# Shaping a minibinder against an ABM domain-containing protein

The target was an ABM domain-containing protein with this sequence: MITRIWHGWTTPDYAAAYEQLLRTEIFPGIAARRVPGYRGLSLLRRDHEDEVEFVTIMWFDSLAAVRAFAGEDYTVAVVPAQARALLTRFDAHSAHYETLVAPPSA

The starting minibinder had this sequence: SERARKLAAARKIGESLLEDFLEVETSEEAKKVREKIREKLRENGLESKEEGKEVIRYLVVGAILEDRSGKIPTAEEVEKALQ

Folding the sequences together gives this model.
């Protein structure tokens, strides 16, 4: 199983709008694709003094599933235009890990 | 009311910047849109965080509608969705 991790940051006043975009459009759109081997995601938030950090954690059965999601050059981050407009900075590439221990399935 | 008038003015700022917002591809372009929002709020005497948040809310709803339809929504369409 592959864990895919990506970071994005907003200004504090954009954080609620970014979360709304993710919850109402981006994440439902990903789920609706029903990518074979995609297992799910978590969204994490951490507030700093001048910015808000968001982490998207995704799980896939294999690199083939990651390629089905992200394309042949699968390390390149999948960042829709609407998200880029709300972010002050973000990872150009997502990090991929072999998953050694994972939480129980829901 | 004065609050309703200020929120309507904020939504007009959002309308004027929606195309710029939708065309953002880089962090520098995103920063320029944020600066334009701040400048337009100041020019209109809209000093509270409430109006700034309404501009951003307008733009996000506009972006969601554009993504779903493939077309830049009208102000009427965005405002209906903001209800």
């Amino acid at each position: 199983m592959i864990t895919r991790i990506w970071h994005g940051w907003t200004t504090p006043d954009y954080a609620a709008a970014y979360e709304q975009l993710l919850r109402t459009e981006i994440f439902p759109g990903i789920a609706a694709r029903r990518v074979p081997g995609y297992r799910g995601l978590s969204l994490l938030r951490r507030d700093h003094e001048d910015e808000v950090e968001f982490v998207t954690i995704m799980w896939f059965d294999s690199l083939a599933a990651v390629r089905a999601f992200a394309g042949e050059d699968y390390t390149v981050a999948v960042v829709p235009a609407q998200a880029r407009a709300l972010l002050t900075r973000f990872d150009a590439h997502s990090a991929h890990y072999e998953t050694l221990v994972a939480p129980p399935s829901a | 009311s004065e609050r309703a008038r200020k929120l309507a003015a904020a939504r007009k700022i959002g309308e004027s910047l929606l195309e710029d917002f939708l065309e953002v591809e880089t962090s520098e372009e995103a920063k320029k849109v944020r600066e334009k929002i701040r400048e337009k709020l100041r020019e209109n005497g809209l000093e509270s965080k409430e109006e700034g948040k309404e501009v951003i809310r307008y733009l996000v709803v506009g972006a969601i509608l554009e993504d779903r339809s493939g077309k830049i929504p009208t102000a009427e369409e965005v405002e209906k969705a903001l209800q």

All structures and outcomes described here were predicted by computer, and none was measured in an experiment.

## The binder helices facing target Tyr14

The first mutant combined R34L and V61A, and its predicted binding was far worse than that of the starting design. Arg34, on the binder's second helix, had rested against target Tyr14, while Val61, on the third, had no regular partner on the target. With both replaced, the binder could not be placed with confidence. Leucine lacks arginine's reach and hydrogen bonding, and alanine might have weakened the binder's own packing, so either mutation could have been responsible.

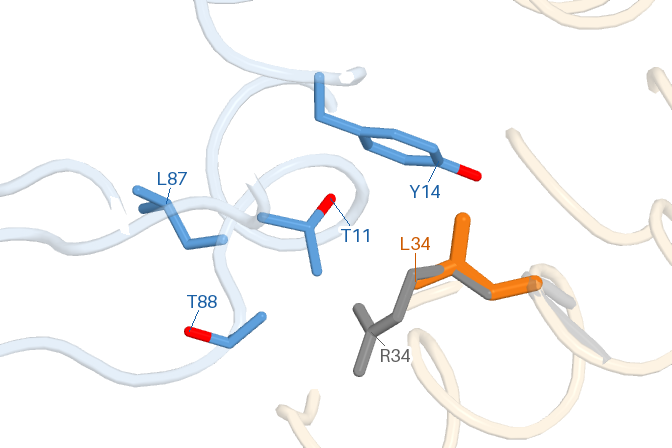
R34L laid onto the earlier design's pose near target Tyr14, Leu87 and Thr88, with the old side chain in gray, the new one in orange and target residues in blue. In every panel, a dashed line is a polar contact in that particular model; the text follows the consensus of the predictions, so the two can differ.

The I56M mutant's affinity was predicted to sink below that of the starting design. Binder Ile56 had also leaned on target Tyr14, and methionine left the complex without a reliable arrangement. Both side chains are hydrophobic, which suggested that the stiffer, branched shape of isoleucine mattered beside the aromatic ring. The starting sequence remained the working design.

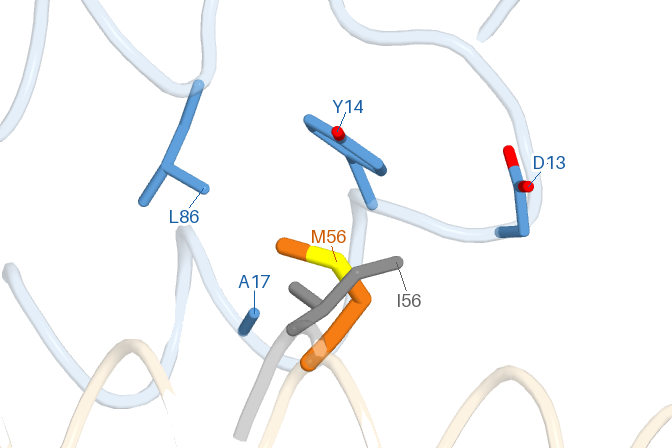
I56M beside target Asp13, Tyr14, Ala17 and Leu86.

## Where the target's helix meets its strand

Together, A8K and A30L greatly helped predicted binding. Binder position 8 made no lasting target contact as either alanine or lysine. At position 30, alanine had touched target Ala85, whereas leucine lay against Phe90 on a target strand. A larger hydrophobic side chain can cover more of an aromatic ring, making A30L the likelier explanation, although it was not tested alone. Both mutations entered the working design.

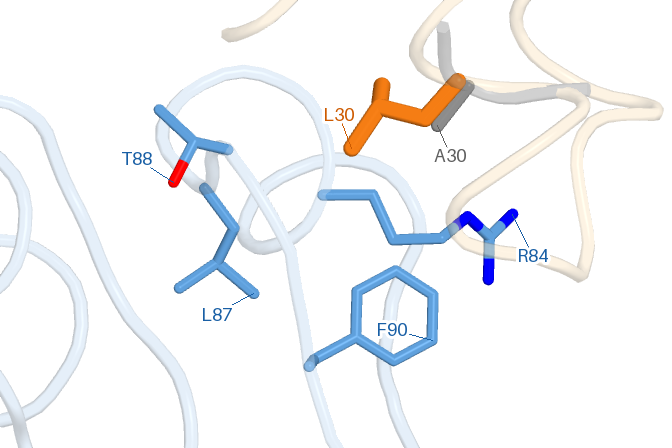
A30L with the old binder laid onto the new pose, among target Arg84, Leu87, Thr88 and Phe90.

The mutant carrying F21L and K49P showed better computed binding. Binder Phe21 had lain across target Ala81, Arg84 and Ala85. Leucine stayed against Arg84 and Ala85 and added a backbone hydrogen bond to Arg84. That same target arginine gained a backbone hydrogen bond from binder Leu22 and packing from binder Val24 and Leu30.

Meanwhile, binder Lys49 gave up its salt bridge to target Asp13, and proline made no consistent contact in its place. The closer fit around Arg84 may have outweighed that loss, but either the smaller leucine or the more rigid proline could have brought it about. Both were carried forward.

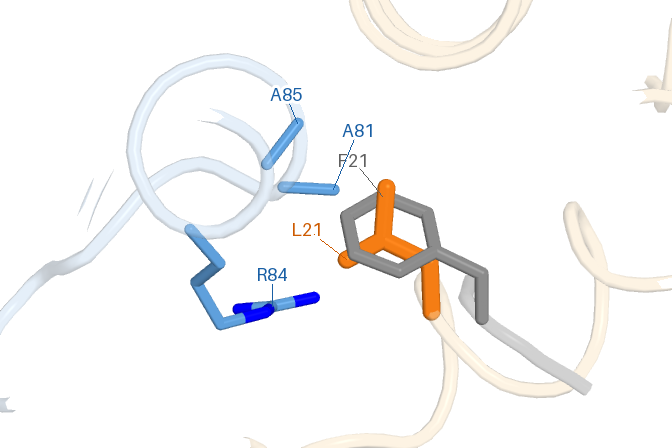
F21L next to target Ala81, Arg84 and Ala85.

## Around target Gln82 and Glu25

R34F with I64Q yielded a binder expected to grip the target far less firmly than the working design. By this stage, binder Arg34 was hydrogen bonding to the backbone of target Ala85 and Leu87, and binder Ile64 nestled against the target's Leu21, Glu25 and Gln82. No dependable placement emerged for the mutant. Phenylalanine cannot make those side-chain hydrogen bonds, and glutamine puts a polar amide where a hydrocarbon had fitted, so both were plausible causes. Neither was kept.

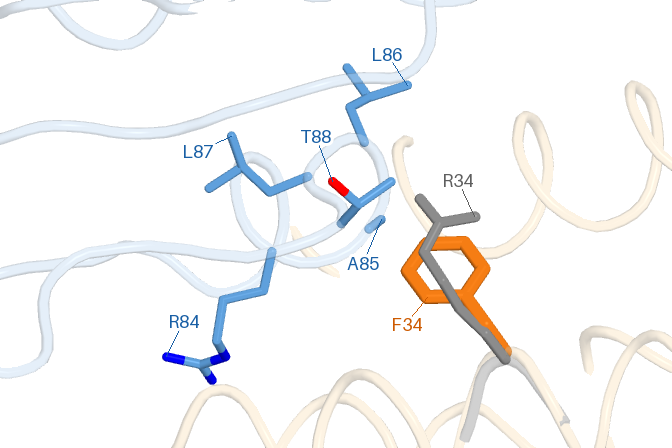
R34F laid onto the earlier design's pose, alongside the target stretch from Arg84 to Thr88.

For A63G, the prediction was that binding improved. Binder Ala63 had pressed against target Ala81 and Gln82, which glycine only grazed. Elsewhere, however, binder Leu21 and Leu22 picked up contact with target Ala81, and binder Val24 reached target Phe90. Glycine usually costs a helix some stability, but here removing a methyl group may have let the neighboring surfaces settle closer together. Gly63 became part of the working design.

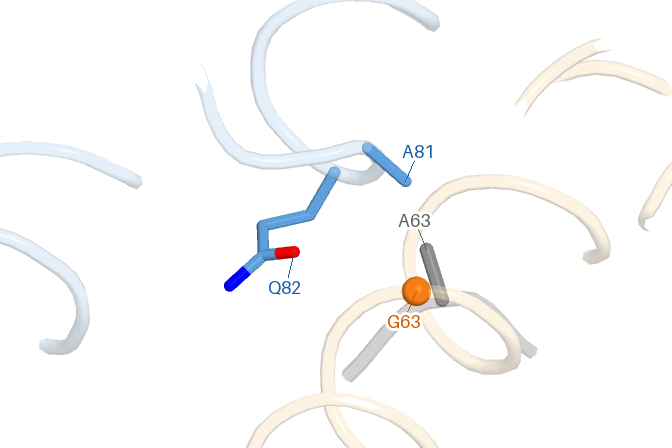
A63G opposite target Ala81 and Gln82.

With L59M and R68N, modelled affinity fell far below that of the working design. Binder position 59 just brushed target Ala85 before and after. The clearer difference was at position 68, where arginine had formed a salt bridge with target Glu25 and the short, neutral asparagine found no stable partner. Binder Leu21 also slipped off target Ala81, and binder Leu30 off target Arg84. Losing the charge pair seemed the likelier cause, though methionine may have contributed, and the mutant was dropped.

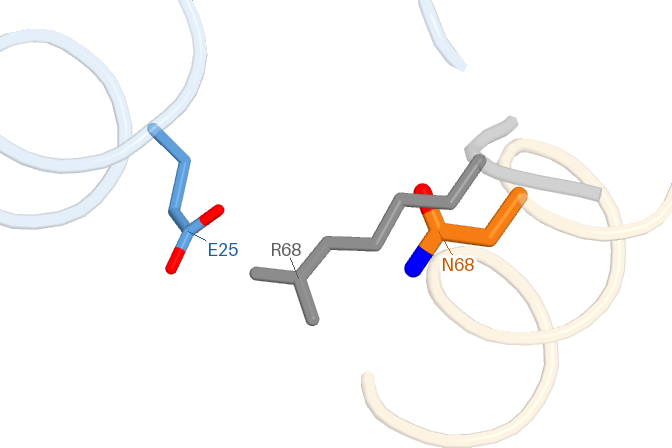
R68N and target Glu25.

The combination of G63Q and D67T badly hurt predicted binding. Binder Gly63 had sat at the edge of contact with target Ala81 and Gln82, while binder Asp67 hydrogen bonded to Gln82. The mutant's position on the target was uncertain. Glutamine may have crowded a spot where even alanine had fared worse than glycine, and threonine may have been unable to reproduce aspartate's bond. The working design stayed as it was.

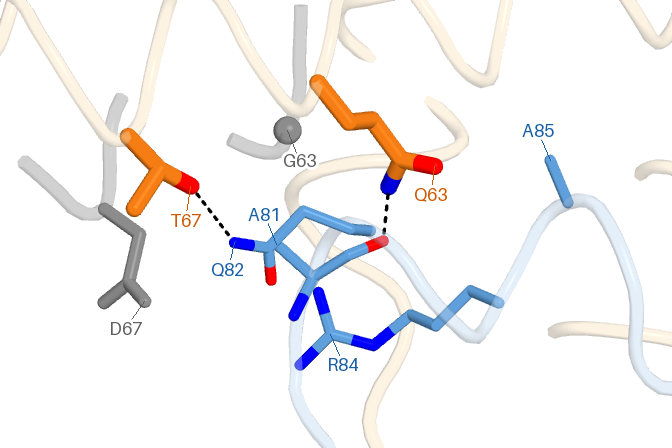
G63Q and D67T near target Ala81, Gln82, Arg84 and Ala85.

The T26I and I64E mutant showed far poorer computed binding and was set aside. Thr26, in a binder loop, had only skimmed target Phe90, whereas binder Ile64 had fitted against target Leu21, Glu25 and Gln82. No convincing complex was obtained afterward. Glutamate would have placed a negative charge beside a hydrophobic leucine and another glutamate. That reading agreed with the earlier mutant containing I64Q, although both polar replacements came with a second mutation.

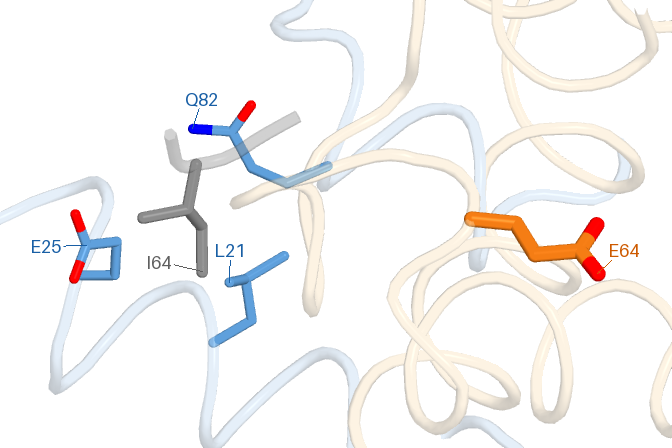
I64E laid onto the earlier design's pose, facing target Leu21, Glu25 and Gln82.

## Along the strand carrying target Phe90

S27Q produced a binder predicted to hold the target much less firmly than the working design. Binder Ser27 had touched target Arg89 and hydrogen bonded to the backbone of Phe90. Glutamine preserved the Arg89 contact but lost the bond. Packing also disappeared between binder Leu21 and target Ala81, binder Val24 and target Phe90, and binder Leu30 and target Leu87. Serine's short hydroxyl group apparently suited a close approach to the strand that a longer polar side chain could not match, and serine stayed.

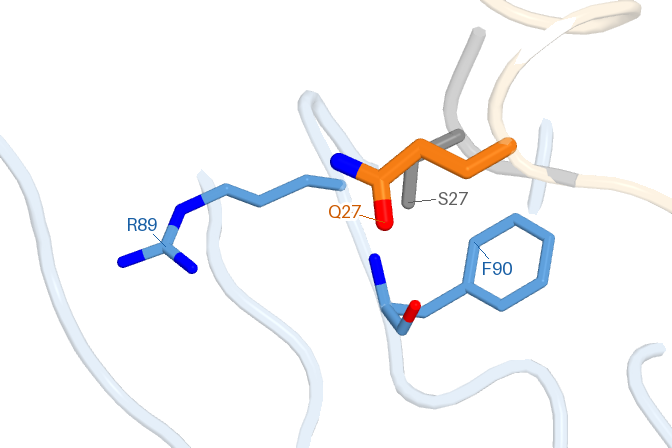
S27Q beside target Arg89 and Phe90.

Next came K8A and L30A, for which modelled binding worsened sharply. Binder position 8 again had no persistent contact in either form. Binder Leu30 had filled a space among target Arg84, Leu87, Thr88 and Phe90, but alanine scarcely reached Phe90. Binder Val24 also lost its contact with that ring, and binder Asp67 its hydrogen bond to target Gln82. This reversal of an earlier pair pointed again to hydrophobic bulk at position 30, without separating the two mutations. Lys8 and Leu30 were retained.

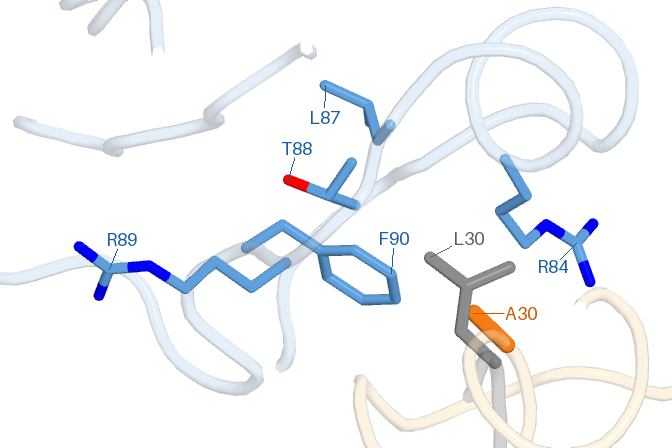
L30A among target Arg84, Leu87, Thr88, Arg89 and Phe90.

## The binder helix and loop beside target Arg84

The affinity of the L21I and I56N mutant was computed to drop far below that of the working design. At binder position 21, isoleucine kept the backbone hydrogen bond and packing with target Arg84 but no longer covered Ala81 or Ala85. Binder Asn56 remained against target Tyr14 and added a hydrogen bond to it, and binder Arg34 gained one to the backbone of target Arg84.

Against those gains, binder Leu30 parted from target Arg84, and binder Asp67 stopped bonding to target Gln82. The new hydrogen bonds apparently did not make up for what was lost, perhaps because polar groups must shed water to form them. Neither mutation was adopted.

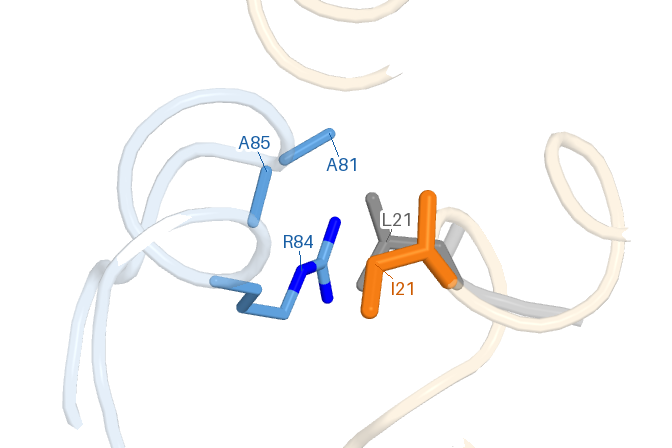
L21I against target Ala81, Arg84 and Ala85.

Making L21F and R34K together hurt predicted binding. Phenylalanine at binder position 21 still covered target Ala81, Arg84 and Ala85, but the backbone hydrogen bond to Arg84 was gone. Binder Arg34 had been resting on target Thr88, and lysine instead bonded to the backbone of target Ala85 and Leu87. Binder Ile56 gained contact with target Ala85, while binder Leu22 left target Ala81 and binder Val24 left target Arg84 and Phe90. The bulky ring may have displaced the adjoining loop, though lysine's share was unknown. The working design was unchanged.

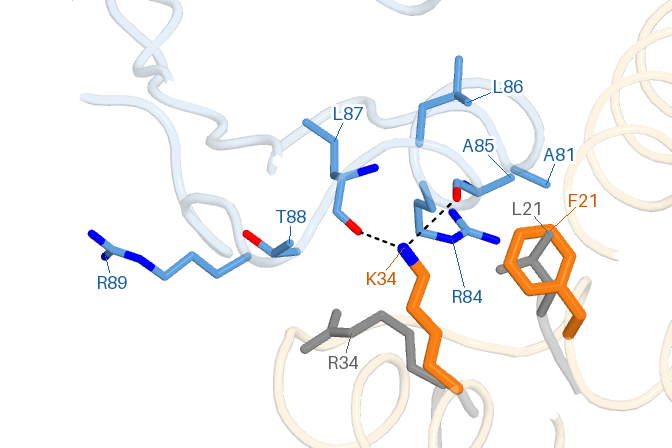
L21F and R34K with target Ala81 and the stretch from Arg84 to Arg89.

The V24D and T26F mutant showed much poorer binding in the prediction. Binder Val24 had been tucked against target Arg84 and Phe90, with binder Thr26 lightly touching the same ring. The altered binder had no well-defined place on the target. Aspartate can pair with arginine, but it would be a poor substitute for valine against an aromatic surface, and phenylalanine may have been too large for the loop. Both were discarded.

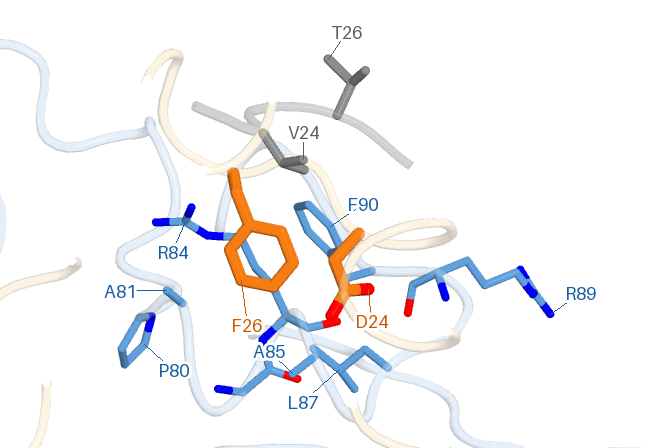
V24D and T26F laid onto the earlier design's pose, near target residues including Ala81, Arg84, Arg89 and Phe90.

V24E with D67L gave a binder whose expected grip was far weaker than the working design's. The mutations removed the valine that had met target Arg84 and Phe90 and the aspartate that had bonded to target Gln82, and no trustworthy bound arrangement remained. As with V24D, a negative charge may have been unwelcome at binder position 24. Leucine's inability to form a side-chain hydrogen bond offered another explanation. This pair was not kept either.

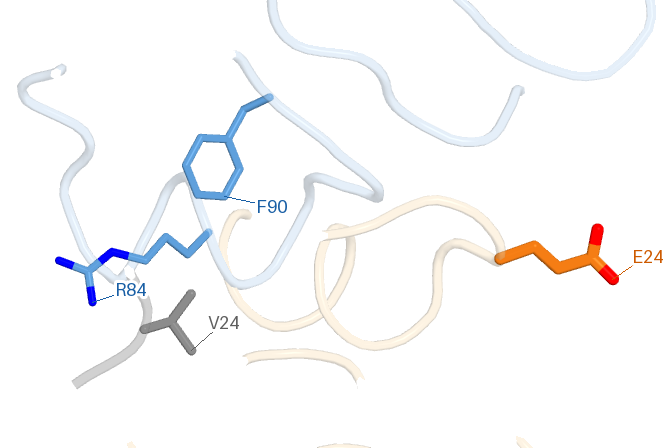
V24E laid onto the earlier design's pose, beside target Arg84 and Phe90.

In the case of L21V and L22W, predicted binding worsened. Both binder positions kept their backbone hydrogen bonds to target Arg84. The shorter Val21 still touched target Ala81 and Arg84 but lost Ala85, while Trp22 lost leucine's contact with target Ala81. The bond from binder Asp67 to target Gln82 also disappeared. The leucine pair seemed to match this helical surface better, and it remained in place.

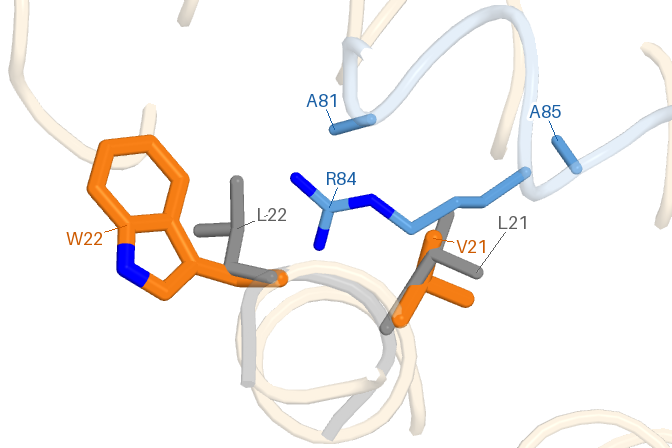
L21V and L22W along target Ala81, Arg84 and Ala85.

## The interface as a whole

The best design overall was the one reached with A63G, which also carried A8K, F21L, A30L and K49P. It was predicted to bind far better than the starting design, and its interface was modelled with confidence.

Its sequence was: SERARKLKAARKIGESLLEDLLEVETSEELKKVREKIREKLRENGLESPEEGKEVIRYLVVGGILEDRSGKIPTAEEVEKALQ

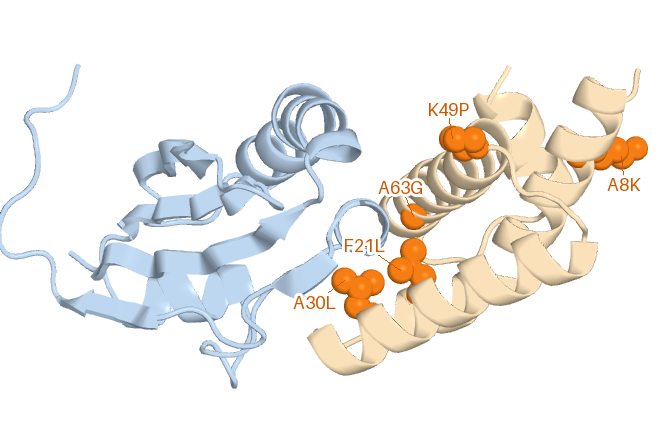
The whole final complex, with the target in pale blue, the binder in pale orange and the side chains that differ from the start as orange spheres.

The predictions favored closely fitted hydrophobic side chains along the target stretch from Ala81 to Phe90. Binder Leu21 and Leu22 lay on the target helix and made backbone hydrogen bonds to Arg84, while binder Val24 and Leu30 each spanned target Arg84 and Phe90. Binder Arg34 rested on target Thr88, although its partners varied between designs. Small residues were preferred at two binder positions: serine at 27, to bond with the strand backbone, and glycine at 63, opposite target Ala81 and Gln82.

On the binder's third helix, the favored design placed Ile56 on target Tyr14, the never-mutated Val60 on target Leu86, and Ile64 against target Leu21, Glu25 and Gln82. Binder Asp67 supplied a hydrogen bond to target Gln82, and binder Arg68 a positive charge for target Glu25.

The clearest things to avoid, each tested alone, were glutamine at binder position 27, methionine at 56 and even alanine's methyl group at 63. Paired mutations argued less directly against acidic residues at 24, polar residues at 56 or 64, shrinking Leu30, reshaping the leucines at 21 and 22, and replacing Arg34, Asp67 or Arg68. Overall, the predictions favored side chains sized to let their neighbors reach the target too.